# Substitutions in an antibody Fv against a Petrotogaceae anti-sigma factor antagonist

The target is an anti-sigma factor antagonist from Petrotogaceae.

Target sequence: MDFTVDFSEKDSYYLIKVEGEIDAYHSATFKQKVKEKFAEPKFTKFVIDMSAVSYIDSAGLGAVVSLLKEARNLNKELVLAGLQSQVRKIFEMTKLDKIVKIVDTVEEA

The site spans helical segments bearing Lys31, Ser58 to Lys69, and Ile90 to Ile99. Adjoining loops contribute Ala24, the aromatic Tyr25 and Tyr55, and the acidic Glu21, Asp23 and Asp57.

Starting Fv: VH: QVQLVQSGAEVKKPGSSVKVSCKASGGTFNIYDIHWVRQAPGQGLEWIGRIFPLVGTANYNQKFKGRATITADKSTSTAYMELSSLRSEDTAVYYCARDDSIDDYYLAYWGQGTLVTVSS VL: QIQLTQSPSSLSASVGDRVTITCSASSSSTSLYWYQQKPGKAPKAWIYYISNLVSGVPSRFSGSGSGTDYTLTISSLQPEDFATYYCQQEGSRTATFGGGTKVEIK

Co-folded model of the target and the binder:
């Protein structure tokens, strides 16, 4: 499965759909592409749809923490949606689920 | 400050196994990758594998599949690399290294190295 | 599996020289790094994501590249820069080091 990051605009937020593995190989690209979209002016809410993300490791977690810090510094809201069970468990074990908003589906964001 | 302290030098016979330890201190252990890298005398760096201790998932250089086993003990903040069926060409200094992915991903912290000598 | 080819394998240069080391990868990635190693010591991270200097690395060092070809450049070689330099690339859950380039002072 190829790694992709796709941006789209919704009624009240920006949607960023990520597919593949967020690992040391892809984490720089993932971080860069999301940070670029924080400059978009229309909305302050960013929803990352992770429903097609099958794997995350130390590099991927670090990328998410970096994006959360950047969003907070810019007064933007970052929401993660659709985490697969194995990825969701990692967020829970690290307690990152306590500092980033996680929802089951993009519609709930 | 993060420190990685490895177990001491070992002398092994061909056909045996070695298990090198890497104890981390001065930071959170389980959310950073631990890599194992070796260097034979006069040679370059060779990546053996890595582990993500939180989940216990390990990945290996194809060259070492079937011979290398990388594990982590979160309760002691220690990673291990075991190499079996040793040969003379496995004589090398074995390093552990940890990433610093919260800032940016690269192998920021290295252990002091463990010399493993395989001789008959 | 990623393959990295470094060149040259060794070079001799004088203090003040401009030195360029190359690394060719079998696949492209922004996850390309450089490490410095001195004899008897563990490697040190030097450059990450192709061109970013690790904190404390002198500004005479630079990294560049795109696609599959990458370089490390020292603009004015200093006595403390003689070392072996390794490129490294992350693949999907794996990593590979280049063969190294030994920089010696004449």
């Amino acid at each position: 499965m190829d790694f992709t990051v796709d941006f789209s605009e919704k009624d009240s937020y920006y949607l960023i759909k990520v597919e593949g593995e967020i690992d040391a190989y892809h984490s720089a690209t993932f971080k860069q592409k999301v940070k670029e979209k924080f400059a978009e002016p229309k909305f302050t809410k960013f929803v990352i749809d992770m429903s097609a993300v099958s794997y995350i490791d130390s590099a991927g977690l670090g990328a998410v923490v970096s994006l959360l810090k950047e969003a907070r510094n810019l007064n933007k809201e970052l929401v993660l949606a659709g985490l697969q069970s194995q990825v969701r468990k990692i967020f829970e074990m690290t307690k990152l689920d306590k500092i980033v908003k996680i929802v089951d589906t993009v519609e709930e964001a | 400050q993060v420190q990685l302290v490895q177990s001491g030098a070992e002398v092994k016979k061909p056909g045996s196994s070695v298990k090198v330890s890497c104890k981390a201190s001065g930071g959170t252990f389980n959310i950073y990758d631990i890599h194992w890298v070796r260097q034979a005398p006069g040679q370059g760096l060779e990546w053996i594998g890595r582990i993500f201790p939180l989940v216990g998932t390990a990945n290996y250089n194809q060259k070492f599949k079937g011979r290398a086993t990388i594990t982590a003990d979160k309760s002691t903040s220690t990673a291990y690399m075991e190499l079996s069926s040793l040969r003379s060409e496995d004589t090398a200094v074995y390093y552990c290294a940890r990433d610093d992915s919260i800032d940016d991903y690269y192998l920021a912290y290295w252990g002091q190295g463990t010399l493993v000598t395989v001789s008959s | 599996q990623i393959q990295l080819t470094q060149s040259p394998s060794s070079l001799s240069a004088s203090v003040g020289d401009r030195v360029t080391i190359t690394c060719s990868a079998s696949s492209s990635s922004t996850s390309l790094y450089w490490y410095q190693q001195k004899p008897g010591k563990a490697p040190k991270a030097w450059i990450y994501y192709i061109s970013n200097l690790v904190s404390g690395v002198p500004s005479r060092f630079s990294g560049s590249g795109s696609g599959t070809d990458y370089t490390l450049t020292i603009s004015s070689l200093q006595p403390e820069d003689f070392a072996t330099y390794y490129c490294q690339q992350e693949g999907s859950r794996t990593a590979t080091f280049g063969g190294g380039t030994k920089v010696e002072i004449k």

Binder residues carry H: or L: for the heavy or light chain, each numbered sequentially, and target residues have no prefix. All structures and binding effects are computed estimates that await experimental testing. Each mutant is built on and compared with the reference, the best design so far, which is initially the starting Fv.

## H:Asp103→Glu

Following H:Asp103→Glu, the binder is predicted to bind more tightly, and it becomes the reference. This CDR-H3 residue trades a marginal contact with Lys31 for one with Lys69. Elsewhere, H:Thr57 meets Tyr55 and L:Arg93 meets Asp23, while H:Asp104 loses its salt bridge to Lys31. The longer acid may sit better near the target's lysines, although its own contacts explain little.

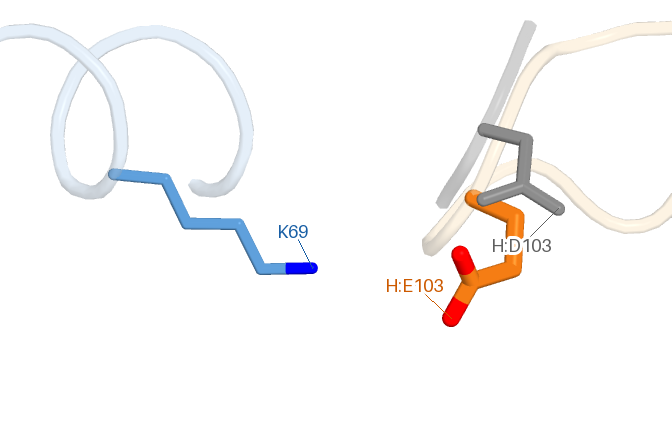
H:Asp103→Glu beside Lys69, with the old side chain in gray, the new one in orange and the target residue in blue. Each close-up shows one of several predicted models, with close polar atoms joined by dashes; only those that persist from model to model count as bonds in the text.

## H:Leu54→Thr

Where H:Leu54→Thr is made, modelled affinity climbs, and the substitution is carried forward. In CDR-H2, leucine rests against Ile90 and Met93, whereas threonine lies against Thr94. H:Phe52 now reaches Leu61, H:Glu103 and H:Asp104 engage Lys31, and H:Asp33 escapes the like charge of Asp57. The smaller residue may let the Fv settle more favorably, despite losing the H:Arg50 hydrogen bond to Tyr55.

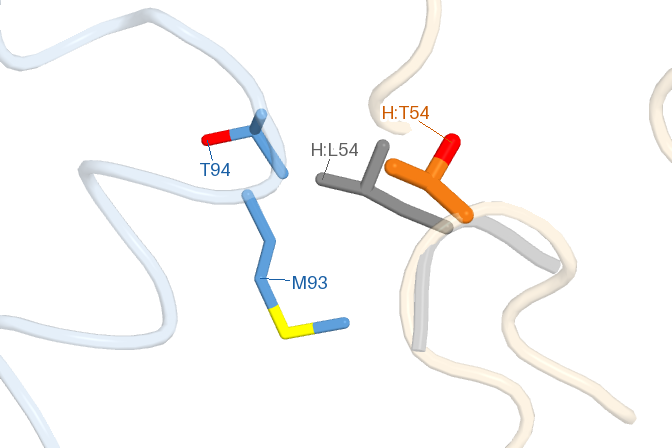
H:Leu54→Thr near Met93 and Thr94, with the previous binder superposed on the new pose.

## H:Asp104→Ser

Given H:Asp104→Ser, the mutant is expected to roughly equal the reference, which is retained. The salt bridge to Lys31 gives way to a glancing contact. This ion pair apparently adds little, as is common when water competes for both charges.

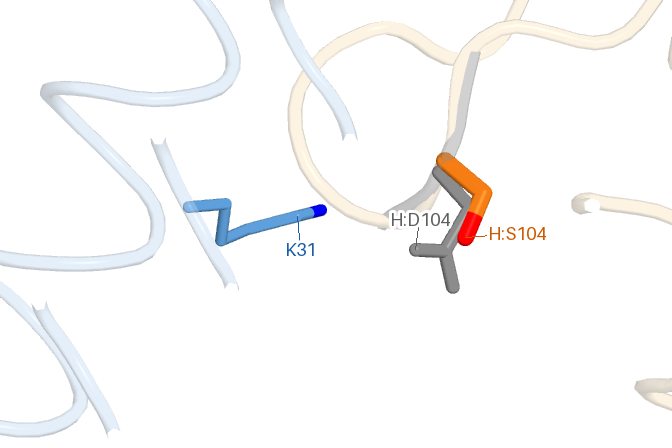
H:Asp104→Ser next to Lys31.

## H:Glu103→Ala

In short, the prediction for H:Glu103→Ala is far worse, and the reference stands. The backbone hydrogen bond to Lys31 disappears, as does the bond from L:Thr30 to Thr29. Asp57 gains a salt bridge with H:Arg50 but again lies near the acidic H:Asp33. Glutamate may support the loop's placement or complement nearby lysines, though the contacts do not fully explain so large a loss.

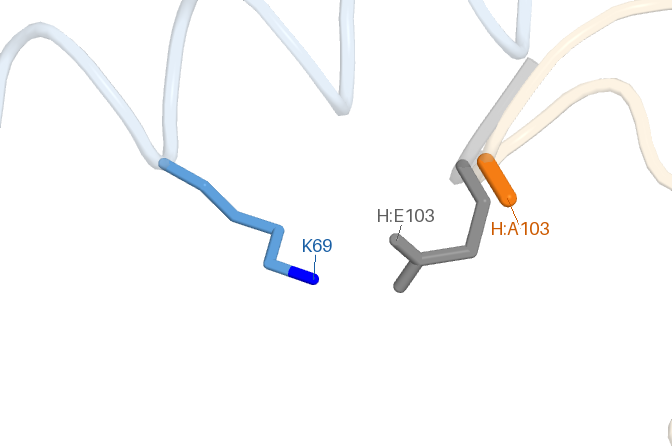
H:Glu103→Ala shown with Lys69.

## L:Ser27→Thr + L:Arg93→Val

Following L:Ser27→Thr + L:Arg93→Val, the binder is predicted to bind far less tightly, and the pair is dropped. In the reference, L:Arg93 forms a salt bridge with Glu21 and lies against Tyr55, while L:Ser27 grazes Tyr25. The mutant adopts a different pose, with L:Thr27 at the target's Thr105 and Glu107 and L:Val93 at the target's Asp104. Losing the arginine plausibly removes an anchor, but neither substitution is tested alone.

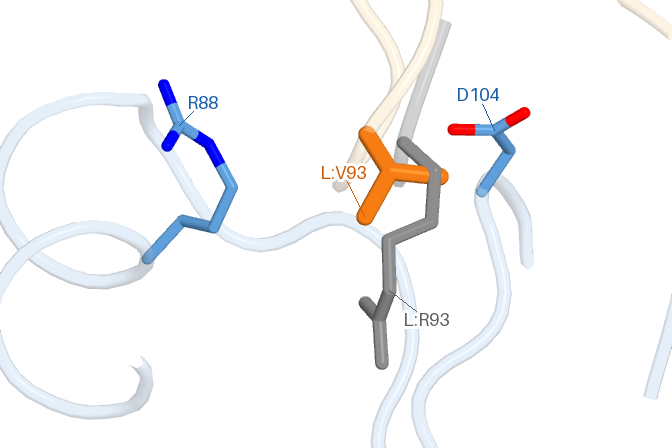
L:Arg93→Val with target residues Arg88 and Asp104, the previous binder overlaid on the new pose.

## H:Asn30→Asp + H:Val55→Tyr

Where H:Asn30→Asp + H:Val55→Tyr is made, computed affinity falls steeply, so neither is kept. H:Asn30 contacts Thr94 and hydrogen-bonds to its backbone, whereas aspartate only brushes Met93. H:Tyr55 retains valine's contact with Ile90. The loss of the amide donor, the added charge or the aromatic bulk could each be responsible.

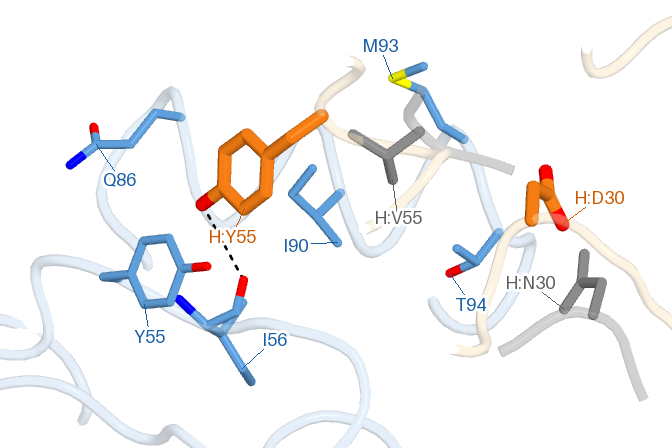
H:Asn30→Asp + H:Val55→Tyr among target residues including Ile90, Met93 and Thr94.

## L:Tyr49→Thr

Given L:Tyr49→Thr, the mutant is expected to bind about as well as the reference and does not replace it. Threonine scarcely reaches Ala28, against which the CDR-L2 tyrosine rests, and H:Arg50 gains a salt bridge to Asp57. The ring's contact seems either minor or readily compensated.

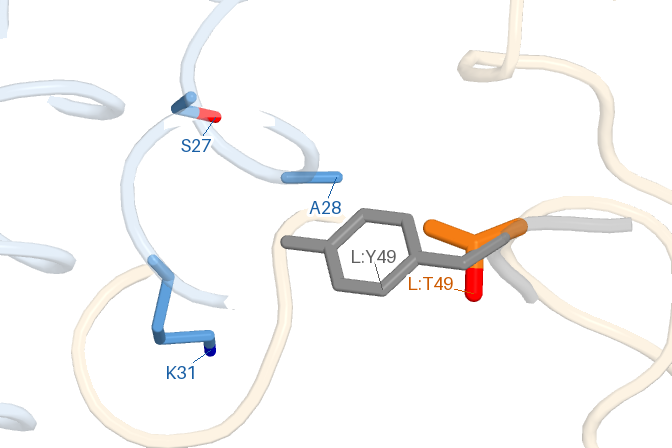
L:Tyr49→Thr facing Ser27, Ala28 and Lys31.

## L:Ser92→Thr

In a word, the predicted effect of L:Ser92→Thr is neutral, and serine stays. This CDR-L3 serine lies at the edge of contact with Glu21, Asp23 and Tyr25, and threonine likewise only skims Glu21 and Tyr25. An extra methyl group offers little reach and no charge.

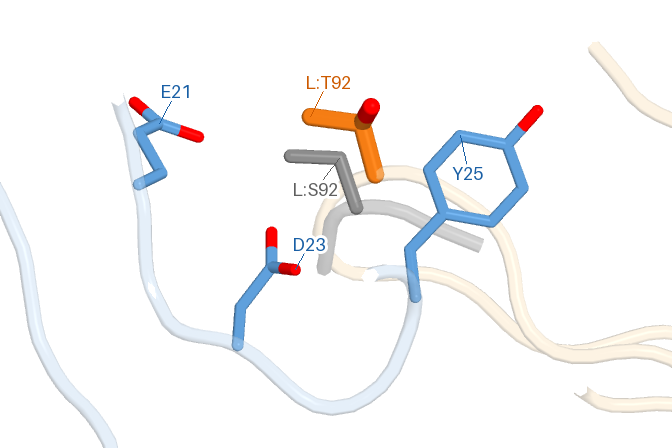
L:Ser92→Thr near Glu21, Asp23 and Tyr25.

## L:Ser31→Phe + L:Gly91→Trp

Following L:Ser31→Phe + L:Gly91→Trp, binding is predicted to be far weaker, and the reference is unchanged. L:Ser31 normally hydrogen-bonds to the backbone of Ala24 and Tyr25, with L:Gly91 just touching Tyr25. The mutant cannot be placed reliably on the target, so its contacts are unknown. Large rings replacing small residues may crowd this loop, but their separate effects are unresolved.

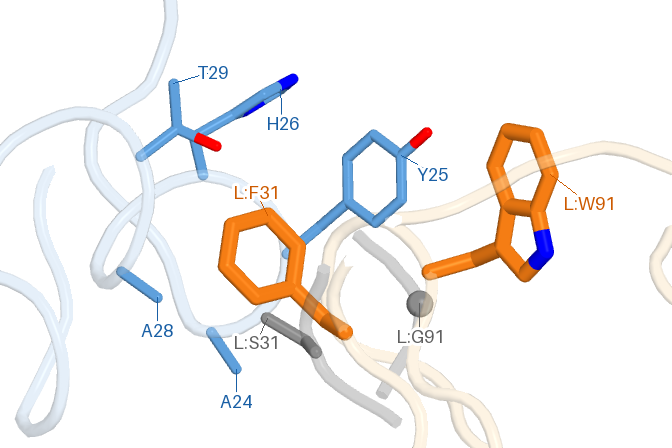
L:Ser31→Phe + L:Gly91→Trp with Ala24, Tyr25, His26, Ala28 and Thr29.

## H:Asp104→Gly + L:Ser92→Arg

Where H:Asp104→Gly + L:Ser92→Arg is made, predicted affinity rises, and both enter the reference. Glycine gives up the salt bridge to Lys31. Arginine, reaching much farther than serine, forms salt bridges with Glu21 and Asp23 and lies along Tyr25 and His26. H:Ile102 also gains contacts with Lys31 and Ser66, and H:Thr54 with Met93. Charge pairing at the acidic loop is an attractive explanation, but glycine may also help CDR-H3 rearrange, so neither can take sole credit.

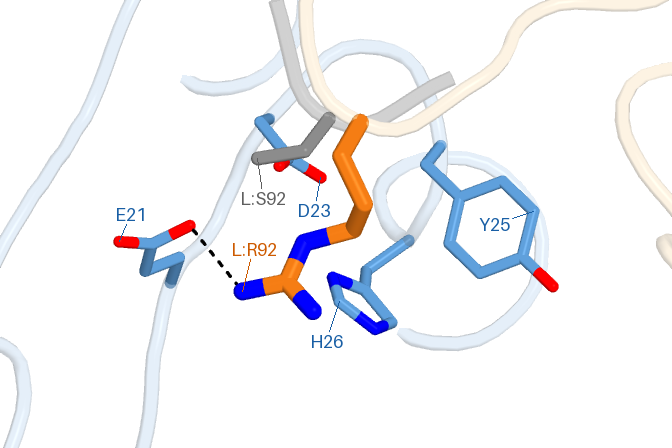
L:Ser92→Arg beside Glu21, Asp23, Tyr25 and His26.

## L:Glu90→Leu

Given L:Glu90→Leu, the mutant is expected to match the reference, and glutamate is retained. Both side chains rest against Ala24, suggesting that this contact needs no charge. H:Arg50 gains a salt bridge to Asp57 while L:Arg92 loses its bridge to Asp23, changes that may offset each other.

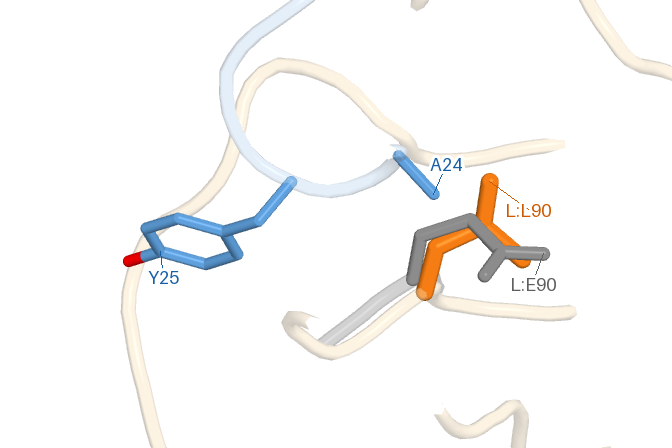
L:Glu90→Leu next to Ala24 and Tyr25.

## H:Ser101→Pro + L:Ser31→Leu

Put briefly, H:Ser101→Pro + L:Ser31→Leu is computed to be far worse, and it is set aside. Like serine, H:Pro101 only skims Ser58, Ala59, Gly62 and Ala63. L:Leu31 replaces the hydrogen bonds to the Ala24 and Tyr25 backbone with a nonpolar contact on Ala24, and L:Ser29 and L:Arg92 lose their packing with Tyr25. This fits a need for a small polar residue at L:31, although proline could also strain CDR-H3.

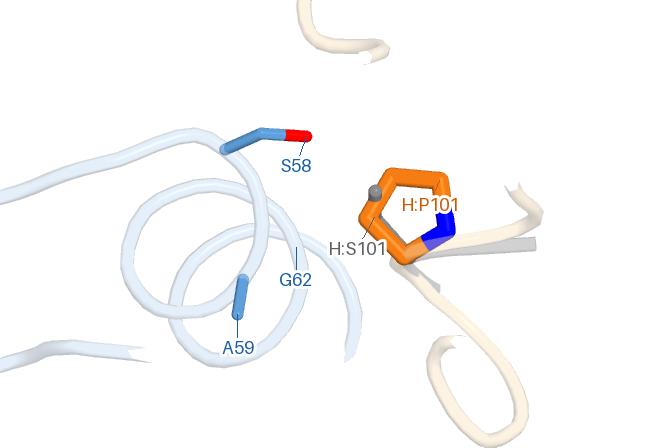
H:Ser101→Pro opposite Ser58, Ala59 and Gly62.

## H:Tyr32→Arg

Following H:Tyr32→Arg, the binder is predicted to bind about as tightly as the reference, which stays in place. Either residue makes only faint contact with Ser58, and elsewhere L:Tyr49 reaches Lys31. This CDR-H1 side chain probably contributes little to the interface.

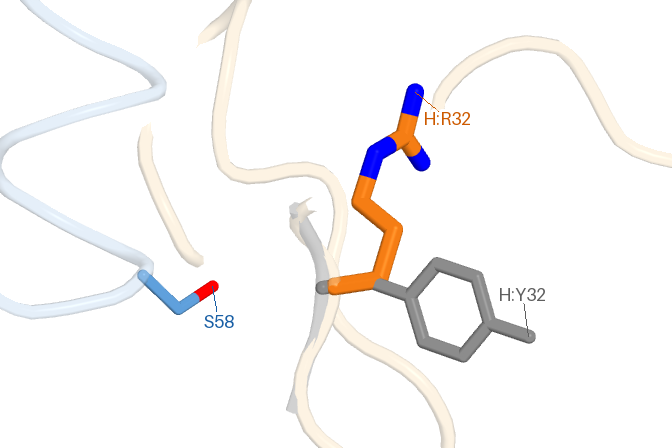
H:Tyr32→Arg near Ser58.

## H:Tyr105→Val

Where H:Tyr105→Val is made, modelled affinity drops, and tyrosine is kept. Valine still contacts Ala24 and Ala59, but the hydrogen bonds from H:Ile31 to Ser58 and from L:Ser31 to Tyr25 are lost. New bonds from H:Asp33 to Ser58 and from L:Tyr49 to Lys31 apparently fail to compensate. The larger ring may better fill the space between the target's alanines and steady neighboring loops.

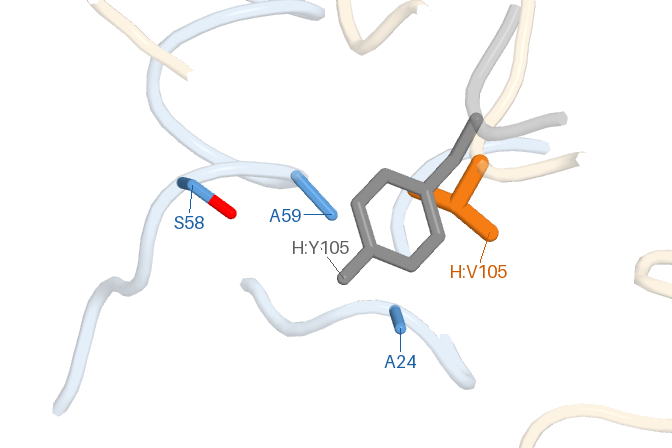
H:Tyr105→Val with Ala24, Ser58 and Ala59.

## H:Val55→Glu + L:Tyr49→Trp

Given H:Val55→Glu + L:Tyr49→Trp, the mutant is expected to fall short of the reference and is not pursued. H:Glu55 keeps Ile90 and adds Met93, and L:Trp49 keeps Ala28 and adds Lys31, while L:Arg92 loses its salt bridge to Asp23. Stripping water from a carboxylate beside hydrophobic residues may cost more than the wider contact returns, though tryptophan could share the blame.

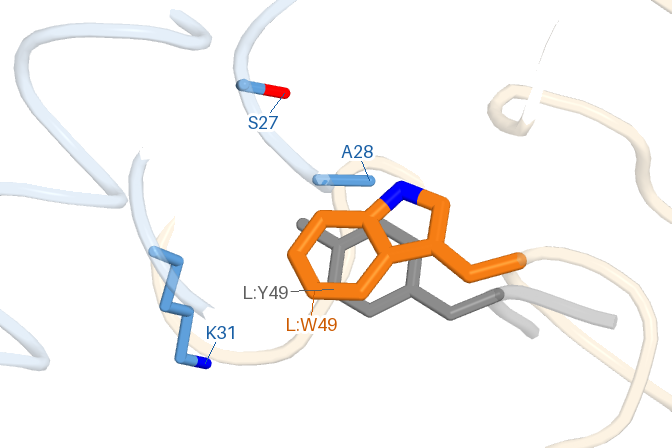
L:Tyr49→Trp facing Ser27, Ala28 and Lys31.

## L:Ser28→Tyr

The prediction for L:Ser28→Tyr is, in a word, neutral, leaving the reference as it is. Both residues hydrogen-bond to Tyr25 through their own backbone, which probably explains why the side chain matters so little.

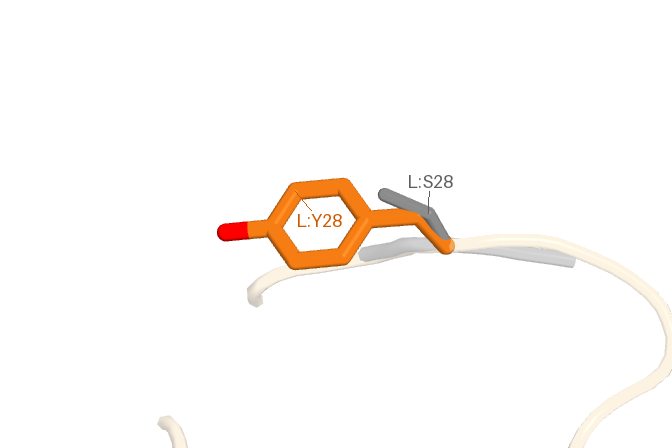
L:Ser28→Tyr, with no target residue near enough to be drawn.

## H:Ile102→Thr

Following H:Ile102→Thr, the binder is predicted to hold the target about as tightly as before, and isoleucine remains. The backbone hydrogen bonds to Lys31 and Ser66 persist, as does contact with Val65, while other packing shifts from Ser66 to Gly62. A smaller β-branched residue appears sufficient here.

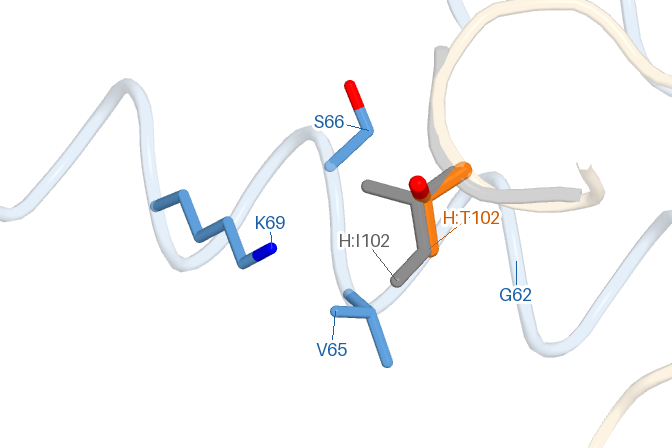
H:Ile102→Thr among Gly62, Val65, Ser66 and Lys69.

## The best design and what the target favors

The best design carries H:Leu54→Thr + H:Asp103→Glu + H:Asp104→Gly + L:Ser92→Arg. It is predicted to bind far better than the starting Fv, and its interface is modelled with confidence.

Final Fv: VH: QVQLVQSGAEVKKPGSSVKVSCKASGGTFNIYDIHWVRQAPGQGLEWIGRIFPTVGTANYNQKFKGRATITADKSTSTAYMELSSLRSEDTAVYYCARDDSIEGYYLAYWGQGTLVTVSS VL: QIQLTQSPSSLSASVGDRVTITCSASSSSTSLYWYQQKPGKAPKAWIYYISNLVSGVPSRFSGSGSGTDYTLTISSLQPEDFATYYCQQEGRRTATFGGGTKVEIK

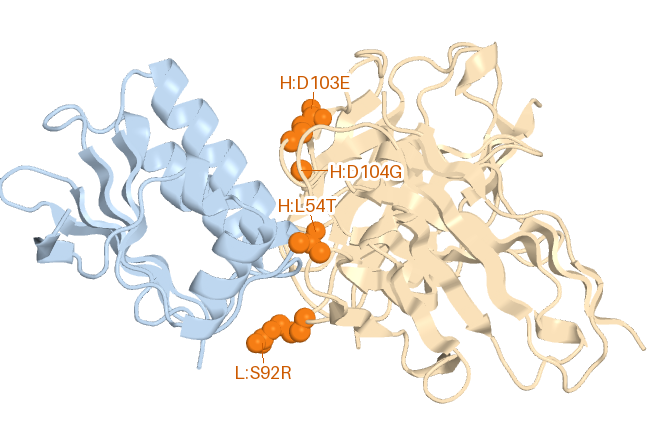
The final complex, with the target in pale blue, the binder in pale orange and the side chains that differ from the start as orange spheres.

On the light chain, the predictions favor arginines at L:92 and L:93, facing Glu21 and Asp23, and a small hydrogen-bonding residue at L:31, against the backbone of Ala24 and Tyr25. These preferences are inferred from paired substitutions.

On the heavy chain, single substitutions favor threonine over leucine at H:54, beside Met93 and Thr94, glutamate over aspartate or alanine at H:103, and tyrosine over valine at H:105, against Ala24 and Ala59. Paired substitutions suggest keeping asparagine at H:30 and a compact nonpolar residue at H:55. H:Ile31 and H:Phe52 cover Leu61 and Thr94 in the model but are not varied.

The substitutions tried singly at H:32, H:102, H:104, L:28, L:49 and L:90 leave predicted binding about level. The predictions disfavor designs that truncate H:103 or H:105 and, less certainly, those that put bulk at L:31 and L:91, place an acid or a large ring at H:55, or remove the positive charge at L:93.